# Substitutions in an antibody Fv modelled against a bacterial heavy metal transport/detoxification protein

Target, heavy metal transport/detoxification protein: MQTVTIIIKGMTCMGCVNSVKAVLKNLSGIAQVEVTLQPAQATIQYDSNNINIDQIEEAIVDAGFEVVN

Starting Fv: VH: EVQLVESGGGLVQPGGSLRLSCAASGFIFSQNNMHWVRQAPGKGLEWVAYINIRVGSTYYADSVKGRFTISADTSKNTAYLQMNSLRAEDTAVYYCARFSAFGSPSKTDYWGQGTLVTVSS VL: DIQMTQSPSSLSASVGDRVTITCRASQSIRNSFAWYQQKPGKAPKLLIYSASNLASGVPSRFSGSRSGTDFTLTISSLQPEDFATYYCQQRDLYTFTFGQGTKVEIK

The predicted pose of the binder on its target:
Amino acid sequence: MQTVTIIIKGMTCMGCVNSVKAVLKNLSGIAQVEVTLQPAQATIQYDSNNINIDQIEEAIVDAGFEVVN
Amino acid sequence: EVQLVESGGGLVQPGGSLRLSCAASGFIFSQNNMHWVRQAPGKGLEWVAYINIRVGSTYYADSVKGRFTISADTSKNTAYLQMNSLRAEDTAVYYCARFSAFGSPSKTDYWGQGTLVTVSS
Amino acid sequence: DIQMTQSPSSLSASVGDRVTITCRASQSIRNSFAWYQQKPGKAPKLLIYSASNLASGVPSRFSGSRSGTDFTLTISSLQPEDFATYYCQQRDLYTFTFGQGTKVEIK
Repeated sequence: MQTVTIIIKGMTCMGCVNSVKAVLKNLSGIAQVEVTLQPAQATIQYDSNNINIDQIEEAIVDAGFEVVN
Repeated sequence: EVQLVESGGGLVQPGGSLRLSCAASGFIFSQNNMHWVRQAPGKGLEWVAYINIRVGSTYYADSVKGRFTISADTSKNTAYLQMNSLRAEDTAVYYCARFSAFGSPSKTDYWGQGTLVTVSS
Repeated sequence: DIQMTQSPSSLSASVGDRVTITCRASQSIRNSFAWYQQKPGKAPKLLIYSASNLASGVPSRFSGSRSGTDFTLTISSLQPEDFATYYCQQRDLYTFTFGQGTKVEIK
């Protein structure tokens, strides 16, 4: 298991938080997801054998957000 | 059902301008992103532009930077491609598209039917 | 922009043949890579996303793989409906680049 924290642009309300949670929880290989507004970020525990950071970031971007880092 | 419909194509002289529209339905437009992709007759696909409608960020292929502008009007659920300083090499069918992400439930893209732009004297 | 070099530009094959198409990225991209099929007069259709995952409704005879910056689309047993042009595509979060295309024709 590995952990990553991704800063998310465009996430400004609880509806946005719920959207990011839903997108990430639908990904195979995700164990835990914590999404906050202050700071606007997601902390993700994932199985690096099943999913990588590029795929996680791609999912966030295609949900209508942007990532920093 | 997701639908994308392009319009605004036609014949234009070199140096002219044209605005393409992409009317979208079947998803929450203001929370999404959109792309333009073109294909010259008998040629391959070329990505043109991207907009993140929520954030307002835009990106362009080098071949169109400074000449084309992608935008969106959320009150009309419509994305636009403003094409200025048109050249013969801009002649193509222009598609708007919404690409699927890794892990998307649909696991597929959505493309419009395309609109033809011809740049000729 | 990242350059995608696709080969071959065309090939001829018979129904039942194993077909392999390759695409090379000009710089390292991990799995942000897709394969598309396009038939004349139609919009492209997604076949493979994230280098190796089958898109919805795509037959299992299609597969994708990656070795470094080299990506491969394989059709294990070519069918009549598979004669088309195939494009690789790289994605860098916000921007895309397509390969030049490979036309697969009936021998």

The site comprised an acidic helix of the target (Asp54 to Ala63), the loop at Gly64 and Phe65, the strand carrying Glu66 and Val67, and nearby Lys9 and Gly10. The Fv's heavy CDR-H2 lay against the loop and strand, while CDR-H3 and the light chain met the helix. Residues are numbered sequentially along each chain, without an antibody numbering scheme.

Nothing was measured in the laboratory: the structures were predicted, and each effect was judged from the computed quality of the interface. Each variant was built on, and compared with, the best design up to that point, called the parent.

## CDR-H2 and the target's loop and strand

Heavy p.Arg54Ile with heavy p.Phe102Leu gave a large predicted loss. In the parent, heavy Arg54 lay against target Gly10, Gly64 and Phe65 and hydrogen-bonded to the Gly64 backbone. Heavy Phe102, in CDR-H3, rested on target Leu27, Ile51, Gln55 and Glu58. Isoleucine has no side-chain donor and leucine offers less surface than a ring, but the variant could not be placed reliably, and either change might have been responsible.

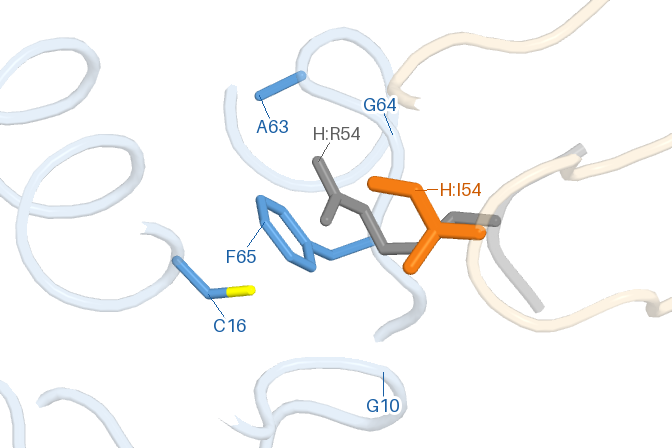
Heavy p.Arg54Ile near target Gly10, Gly64 and Phe65, with the old side chain gray, the new one orange and target residues blue. These views use one predicted model apiece and draw its polar contacts as dashes; a bond that most other predictions lack is treated as absent in the text.

Heavy p.Arg54Ser with light p.Arg91Gly ranked far worse, and its position on the target was uncertain. Serine is polar but probably too short to reach where arginine did. Glycine in CDR-L3 could not keep the salt bridge from light Arg91 to target Asp62. The two effects were not separable.

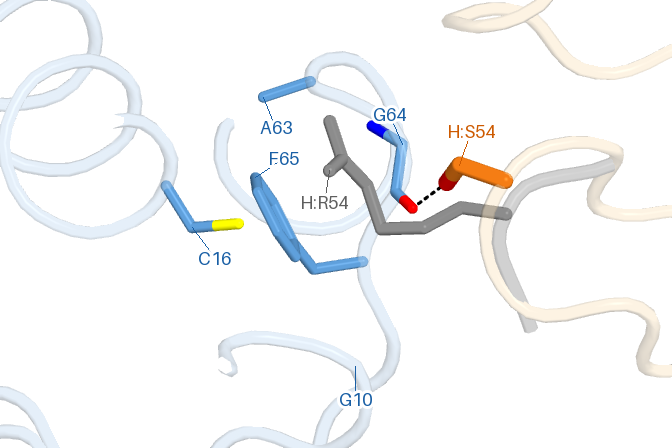
Heavy p.Arg54Ser with target Gly10, Cys16, Ala63, Gly64 and Phe65.

Heavy p.Arg54Leu, on its own, was predicted to destabilize the complex severely, leaving no dependable arrangement of the chains. This isolated the position. Leucine can pack but cannot donate a side-chain hydrogen bond, which suggested that the target loop favored arginine's long reach and charged, hydrogen-bonding tip.

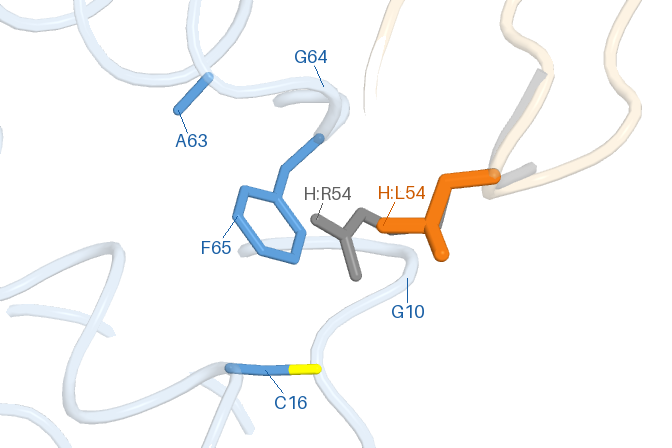
Heavy p.Arg54Leu beside the target segment from Ala63 to Phe65.

With heavy p.Ser57Lys, the modelled interaction became much weaker. Heavy Ser57 had hydrogen-bonded to target Glu66. Although lysine complements glutamate in charge, no convincing complex emerged, perhaps because its long side chain did not fit a gap that suited a small hydroxyl.

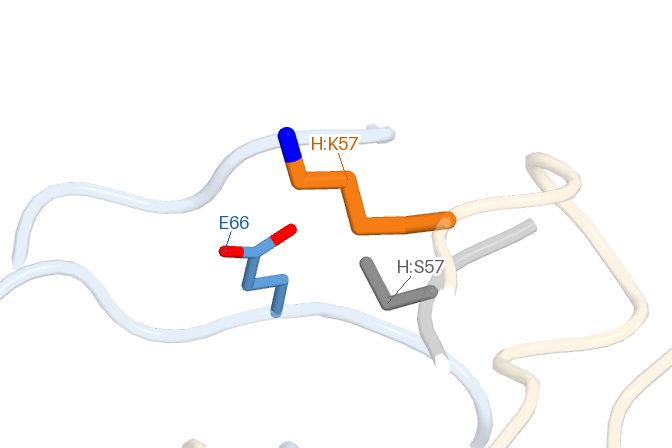
Heavy p.Ser57Lys opposite target Glu66.

Heavy p.Arg54Met with heavy p.Arg98Tyr was predicted to be strongly deleterious, again without a trustworthy placement. Methionine retains much of arginine's length and flexibility but lacks its donors. Tyrosine replaced a CDR-H3 arginine that had hydrogen-bonded to the backbone of target Asp62. The pair also removed positive charge facing an acidic surface, though the cost of each substitution remained unknown.

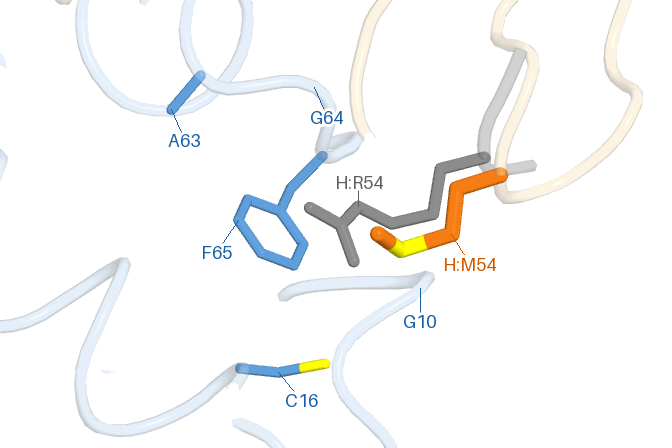
Heavy p.Arg54Met with target Gly10, Gly64 and Phe65.

Heavy p.Arg54Asp with light p.Ser32Asp also ranked far below the parent and yielded no credible binding mode. The first put a short carboxylate where a donor had met the target Gly64 backbone. The second added an acid in CDR-L1, where serine had only grazed target Asp54. A lost hydrogen bond and charge repulsion were both plausible causes. The starting Fv remained the parent.

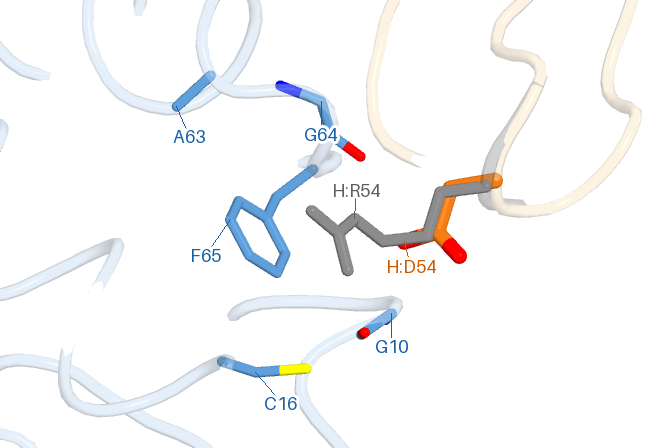
Heavy p.Arg54Asp near target Gly10, Gly64 and Phe65, with the variant superposed on the parent's pose.

## CDR-H3 and CDR-L2 along the acidic helix

Heavy p.Ala101His produced a predicted gain. Alanine at this CDR-H3 position had packed against target Glu58 and Asp62. Histidine kept both contacts, and a hydrogen bond involving its backbone formed with target Asp62. The larger, polar side chain may have seated the loop more snugly between these acids, which lie one helical turn apart. This variant became the parent.

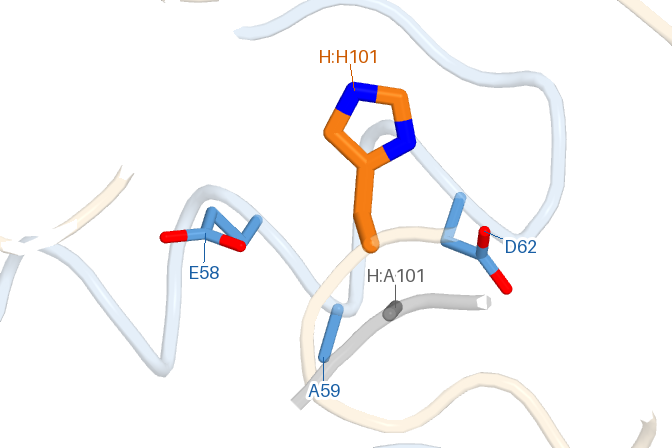
Heavy p.Ala101His with target Glu58, Ala59 and Asp62.

Heavy p.Asn32Gln with light p.Ser50Tyr was predicted to stabilize the complex further. Heavy position 32, in CDR-H1, had no persistent target contact before or after. In CDR-L2, light Ser50 had only brushed target Gln55 and Glu58, whereas tyrosine packed on both and hydrogen-bonded to Glu58. A ring tipped with a hydroxyl suits such long polar side chains, making tyrosine the likelier contributor, although it was not tested alone.

Elsewhere, heavy Phe102 gained packing on target Ala59 and a backbone hydrogen bond to target Asp62, and light Arg30 gained a hydrogen bond to the target Asp54 backbone. Heavy Arg98 lost its bonds to target Asp62, and heavy Arg54 its packing on target Gly64. Both substitutions were carried forward.

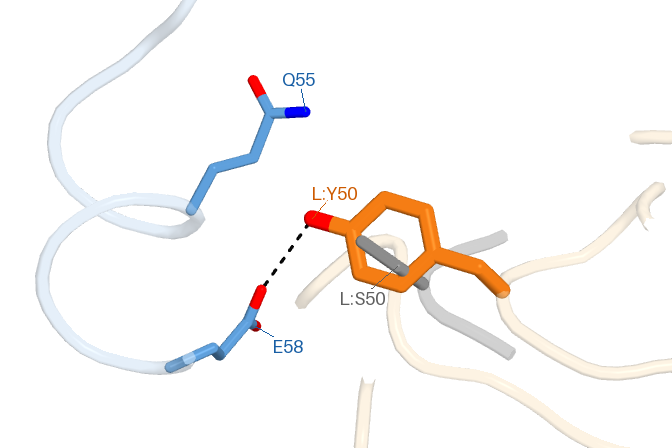
Light p.Ser50Tyr with target Gln55 and Glu58.

Heavy p.Ser104Thr was predicted to be neutral. Neither serine nor threonine at this CDR-H3 position contacted the target consistently, so the added methyl group apparently had little to act on. The parent was retained.

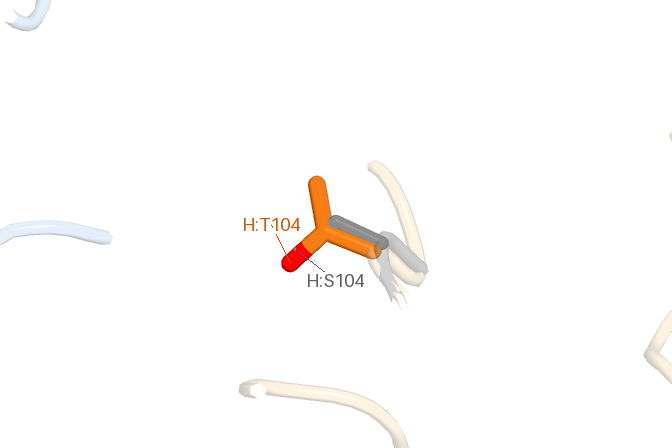
Heavy p.Ser104Thr, with no target residue near enough to be drawn.

Heavy p.Ser100Arg with light p.Tyr50Ser made the modelled interaction far weaker. In CDR-H3, heavy Ser100 had hydrogen-bonded to target Asp62, but arginine scarcely reached that residue despite its opposite charge. Restoring light Ser50 removed the contacts with target Gln55 and Glu58. The backbone hydrogen bonds from heavy His101 and Phe102 to target Asp62 also disappeared, as did Phe102's packing on target Ala59. Each substitution gave up a direct contact, so neither could be singled out.

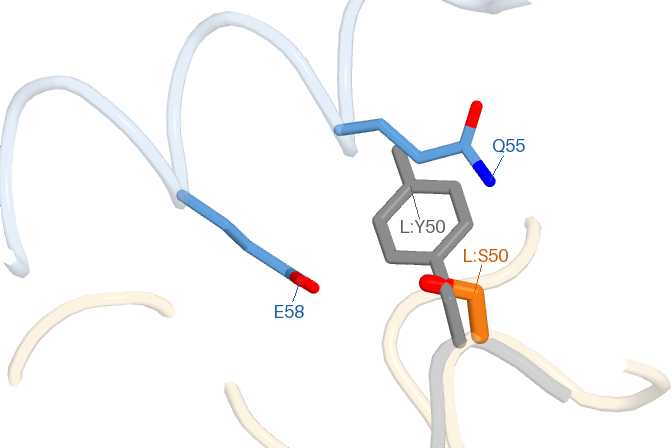
Light p.Tyr50Ser with target Gln55 and Glu58, the parent superposed on the variant's pose.

## Positions bordering the contact surface

Heavy p.Phe99Tyr with heavy p.Ser104Thr ranked worse. Heavy Phe99, in CDR-H3, had made no lasting target contact; tyrosine grazed target Asp62, and heavy Thr104 stayed clear. The Fv shifted on the target. Heavy Tyr50 and Asn52 gained hydrogen bonds to target Asp62, but heavy Asn33 lost its bond to the target Val61 backbone, and heavy Asn52 lost those to the backbone of target Gly64 and Phe65. As the threonine had been neutral alone, the tyrosine was the more probable cause.

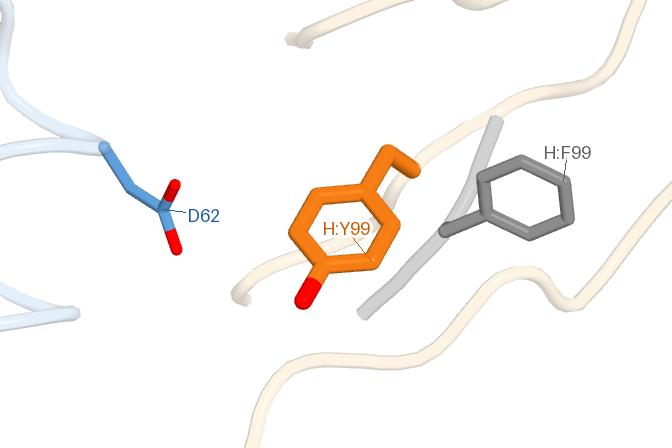
Heavy p.Phe99Tyr near target Asp62, with the parent superposed on the variant's pose.

Heavy p.Ile53Arg with heavy p.Ser104Thr brought a large predicted loss. Position 53, in CDR-H2, had no stable target contact as either residue, and heavy Thr104 only skimmed target Asp62. Nevertheless, heavy Asn52 lost its hydrogen bond to target Gly64, and heavy His101 and Phe102 lost theirs to target Asp62. A new bond from heavy Tyr59 to target Glu66 did not compensate. Isoleucine may have supported the loop from within, although the arginine was not examined separately.

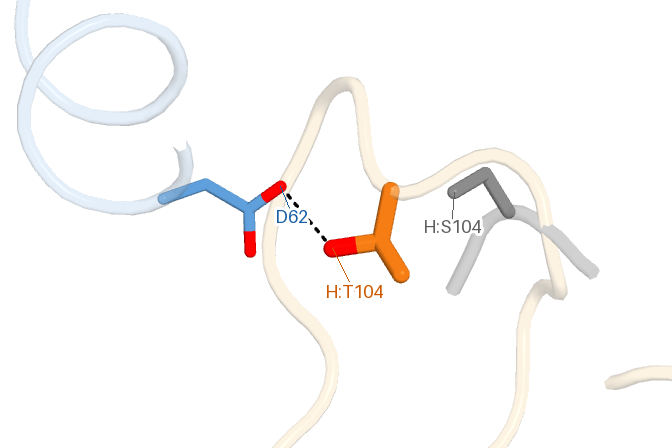
Heavy p.Ser104Thr near target Asp62.

Heavy p.Phe99Tyr alone was predicted to be deleterious. The tyrosine again grazed target Asp62 and the Fv again moved. Heavy Asn33 and Asn52 exchanged their hydrogen bonds to the backbone of target Val61, Gly64 and Phe65 for bonds to the backbone of target Asp62. One added hydroxyl thus appeared sufficient to pull the interface out of register, and could account for the earlier result with this substitution.

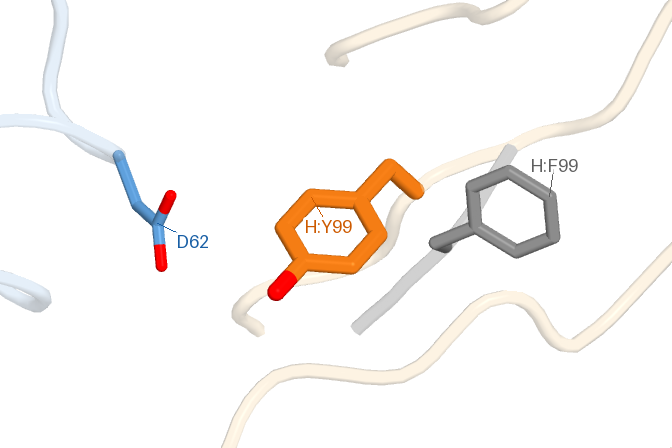
Heavy p.Phe99Tyr and target Asp62, with the parent overlaid on the variant's pose.

Heavy p.Gln31Ile with heavy p.Thr108Arg was predicted to destabilize the complex markedly. Position 31, in CDR-H1, touched target Ala63 and Gly64 only lightly as either residue, and position 108, in CDR-H3, had no sustained contact. Light Ser32 gained a hydrogen bond to target Glu58, while heavy Phe102 lost its bond to target Asp62, and light Arg30 lost its links to target Glu58 and the Asp54 backbone. Contacts at the substituted positions did not explain the outcome.

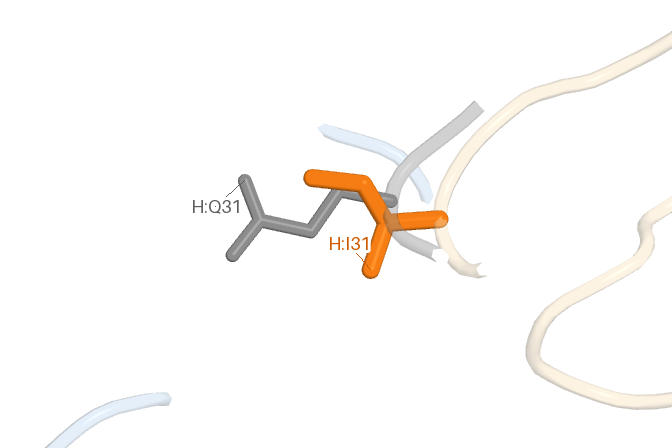
Heavy p.Gln31Ile, with no target residue within drawing range.

With light p.Phe96Val, the modelled interaction grew weaker. Neither residue at this CDR-L3 position engaged the target steadily, yet heavy His101 and light Tyr50 both lost their contacts with target Glu58, which instead hydrogen-bonded to light Ser32. This part of CDR-L3 commonly packs against the heavy chain, so removing the ring may have loosened the support for neighboring loops.

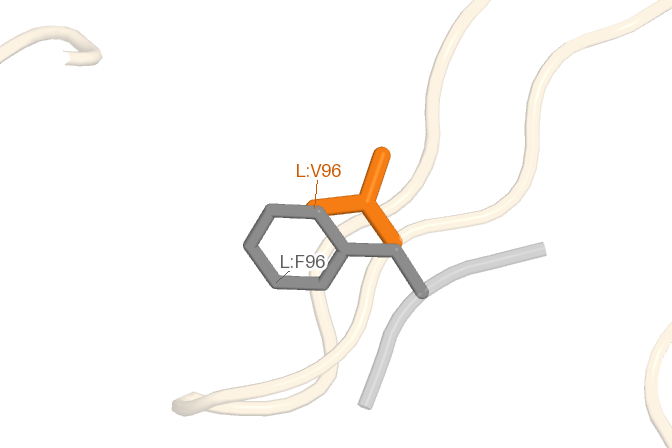
Light p.Phe96Val, shown without target residues because none lay close enough.

## CDR-H1 and the end of the helix

Heavy p.Asn33Leu ranked far worse. The asparagine had hydrogen-bonded to the backbone of target Val61; leucine, similar in size but nonpolar, made no regular target contact. Heavy His101 also lost its packing on target Glu58 and its bond to target Asp62, and heavy Asn52 no longer rested on target Glu66. New contacts from heavy Val55 and Tyr59 did not offset this, suggesting that the amide had helped position the surrounding loops.

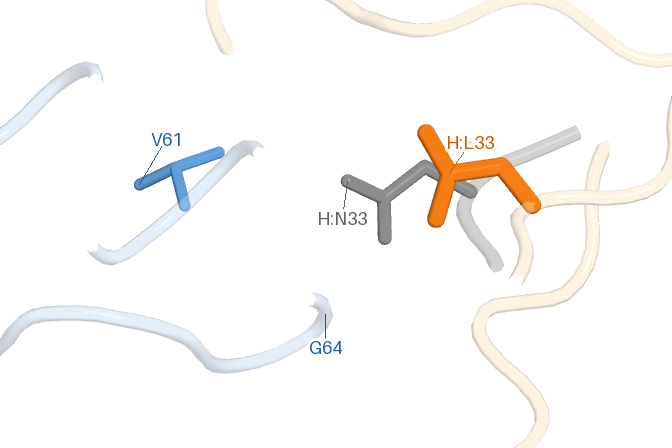
Heavy p.Asn33Leu with target Val61 and Gly64.

## The resulting interface

The best design carried heavy p.Asn32Gln, heavy p.Ala101His and light p.Ser50Tyr. It ranked far better than the starting Fv, although its interface was predicted with only moderate confidence.

Final Fv: VH: EVQLVESGGGLVQPGGSLRLSCAASGFIFSQQNMHWVRQAPGKGLEWVAYINIRVGSTYYADSVKGRFTISADTSKNTAYLQMNSLRAEDTAVYYCARFSHFGSPSKTDYWGQGTLVTVSS VL: DIQMTQSPSSLSASVGDRVTITCRASQSIRNSFAWYQQKPGKAPKLLIYYASNLASGVPSRFSGSRSGTDFTLTISSLQPEDFATYYCQQRDLYTFTFGQGTKVEIK

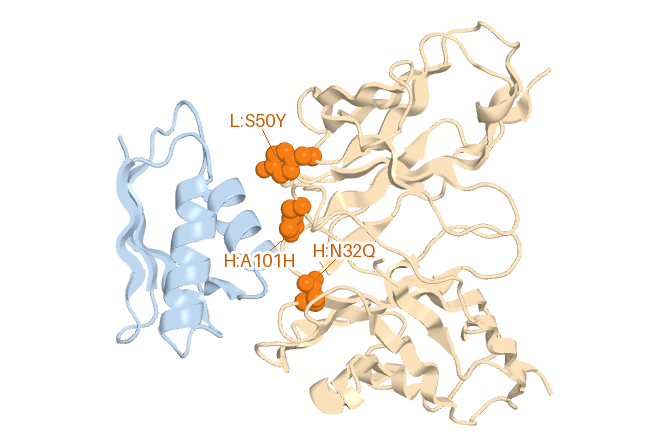
The final complex, with the target pale blue, the Fv pale orange and side chains differing from the start as orange spheres.

Along the target helix, the predictions favored rings lying against Gln55, Glu58, Ala59 and Asp62: histidine at heavy 101 and, with less direct evidence, phenylalanine at heavy 102 and tyrosine at light 50. Heavy Ser100 and the backbone of the next two residues hydrogen-bonded to target Asp62. Light Arg30 paired with target Asp54, Glu57 and Glu58, while light Leu93 and Tyr94 covered target Val61.

From the helix end to the strand, the predictions favored well-placed hydrogen bonds to the target backbone, supplied by heavy Asn33, Asn52 and Arg54 and light Tyr94. They also favored a small hydroxyl at heavy 57, facing target Glu66, beside the packing of heavy Val55.

The predictions disfavored leucine at heavy 33 or 54, an added hydroxyl at heavy 99 and valine in place of the ring at light 96. Despite the acidic site, every variant that introduced a lysine or arginine ranked far worse, though only heavy Lys57 was tested alone. Fit and hydrogen-bond geometry therefore appeared to matter more than added positive charge.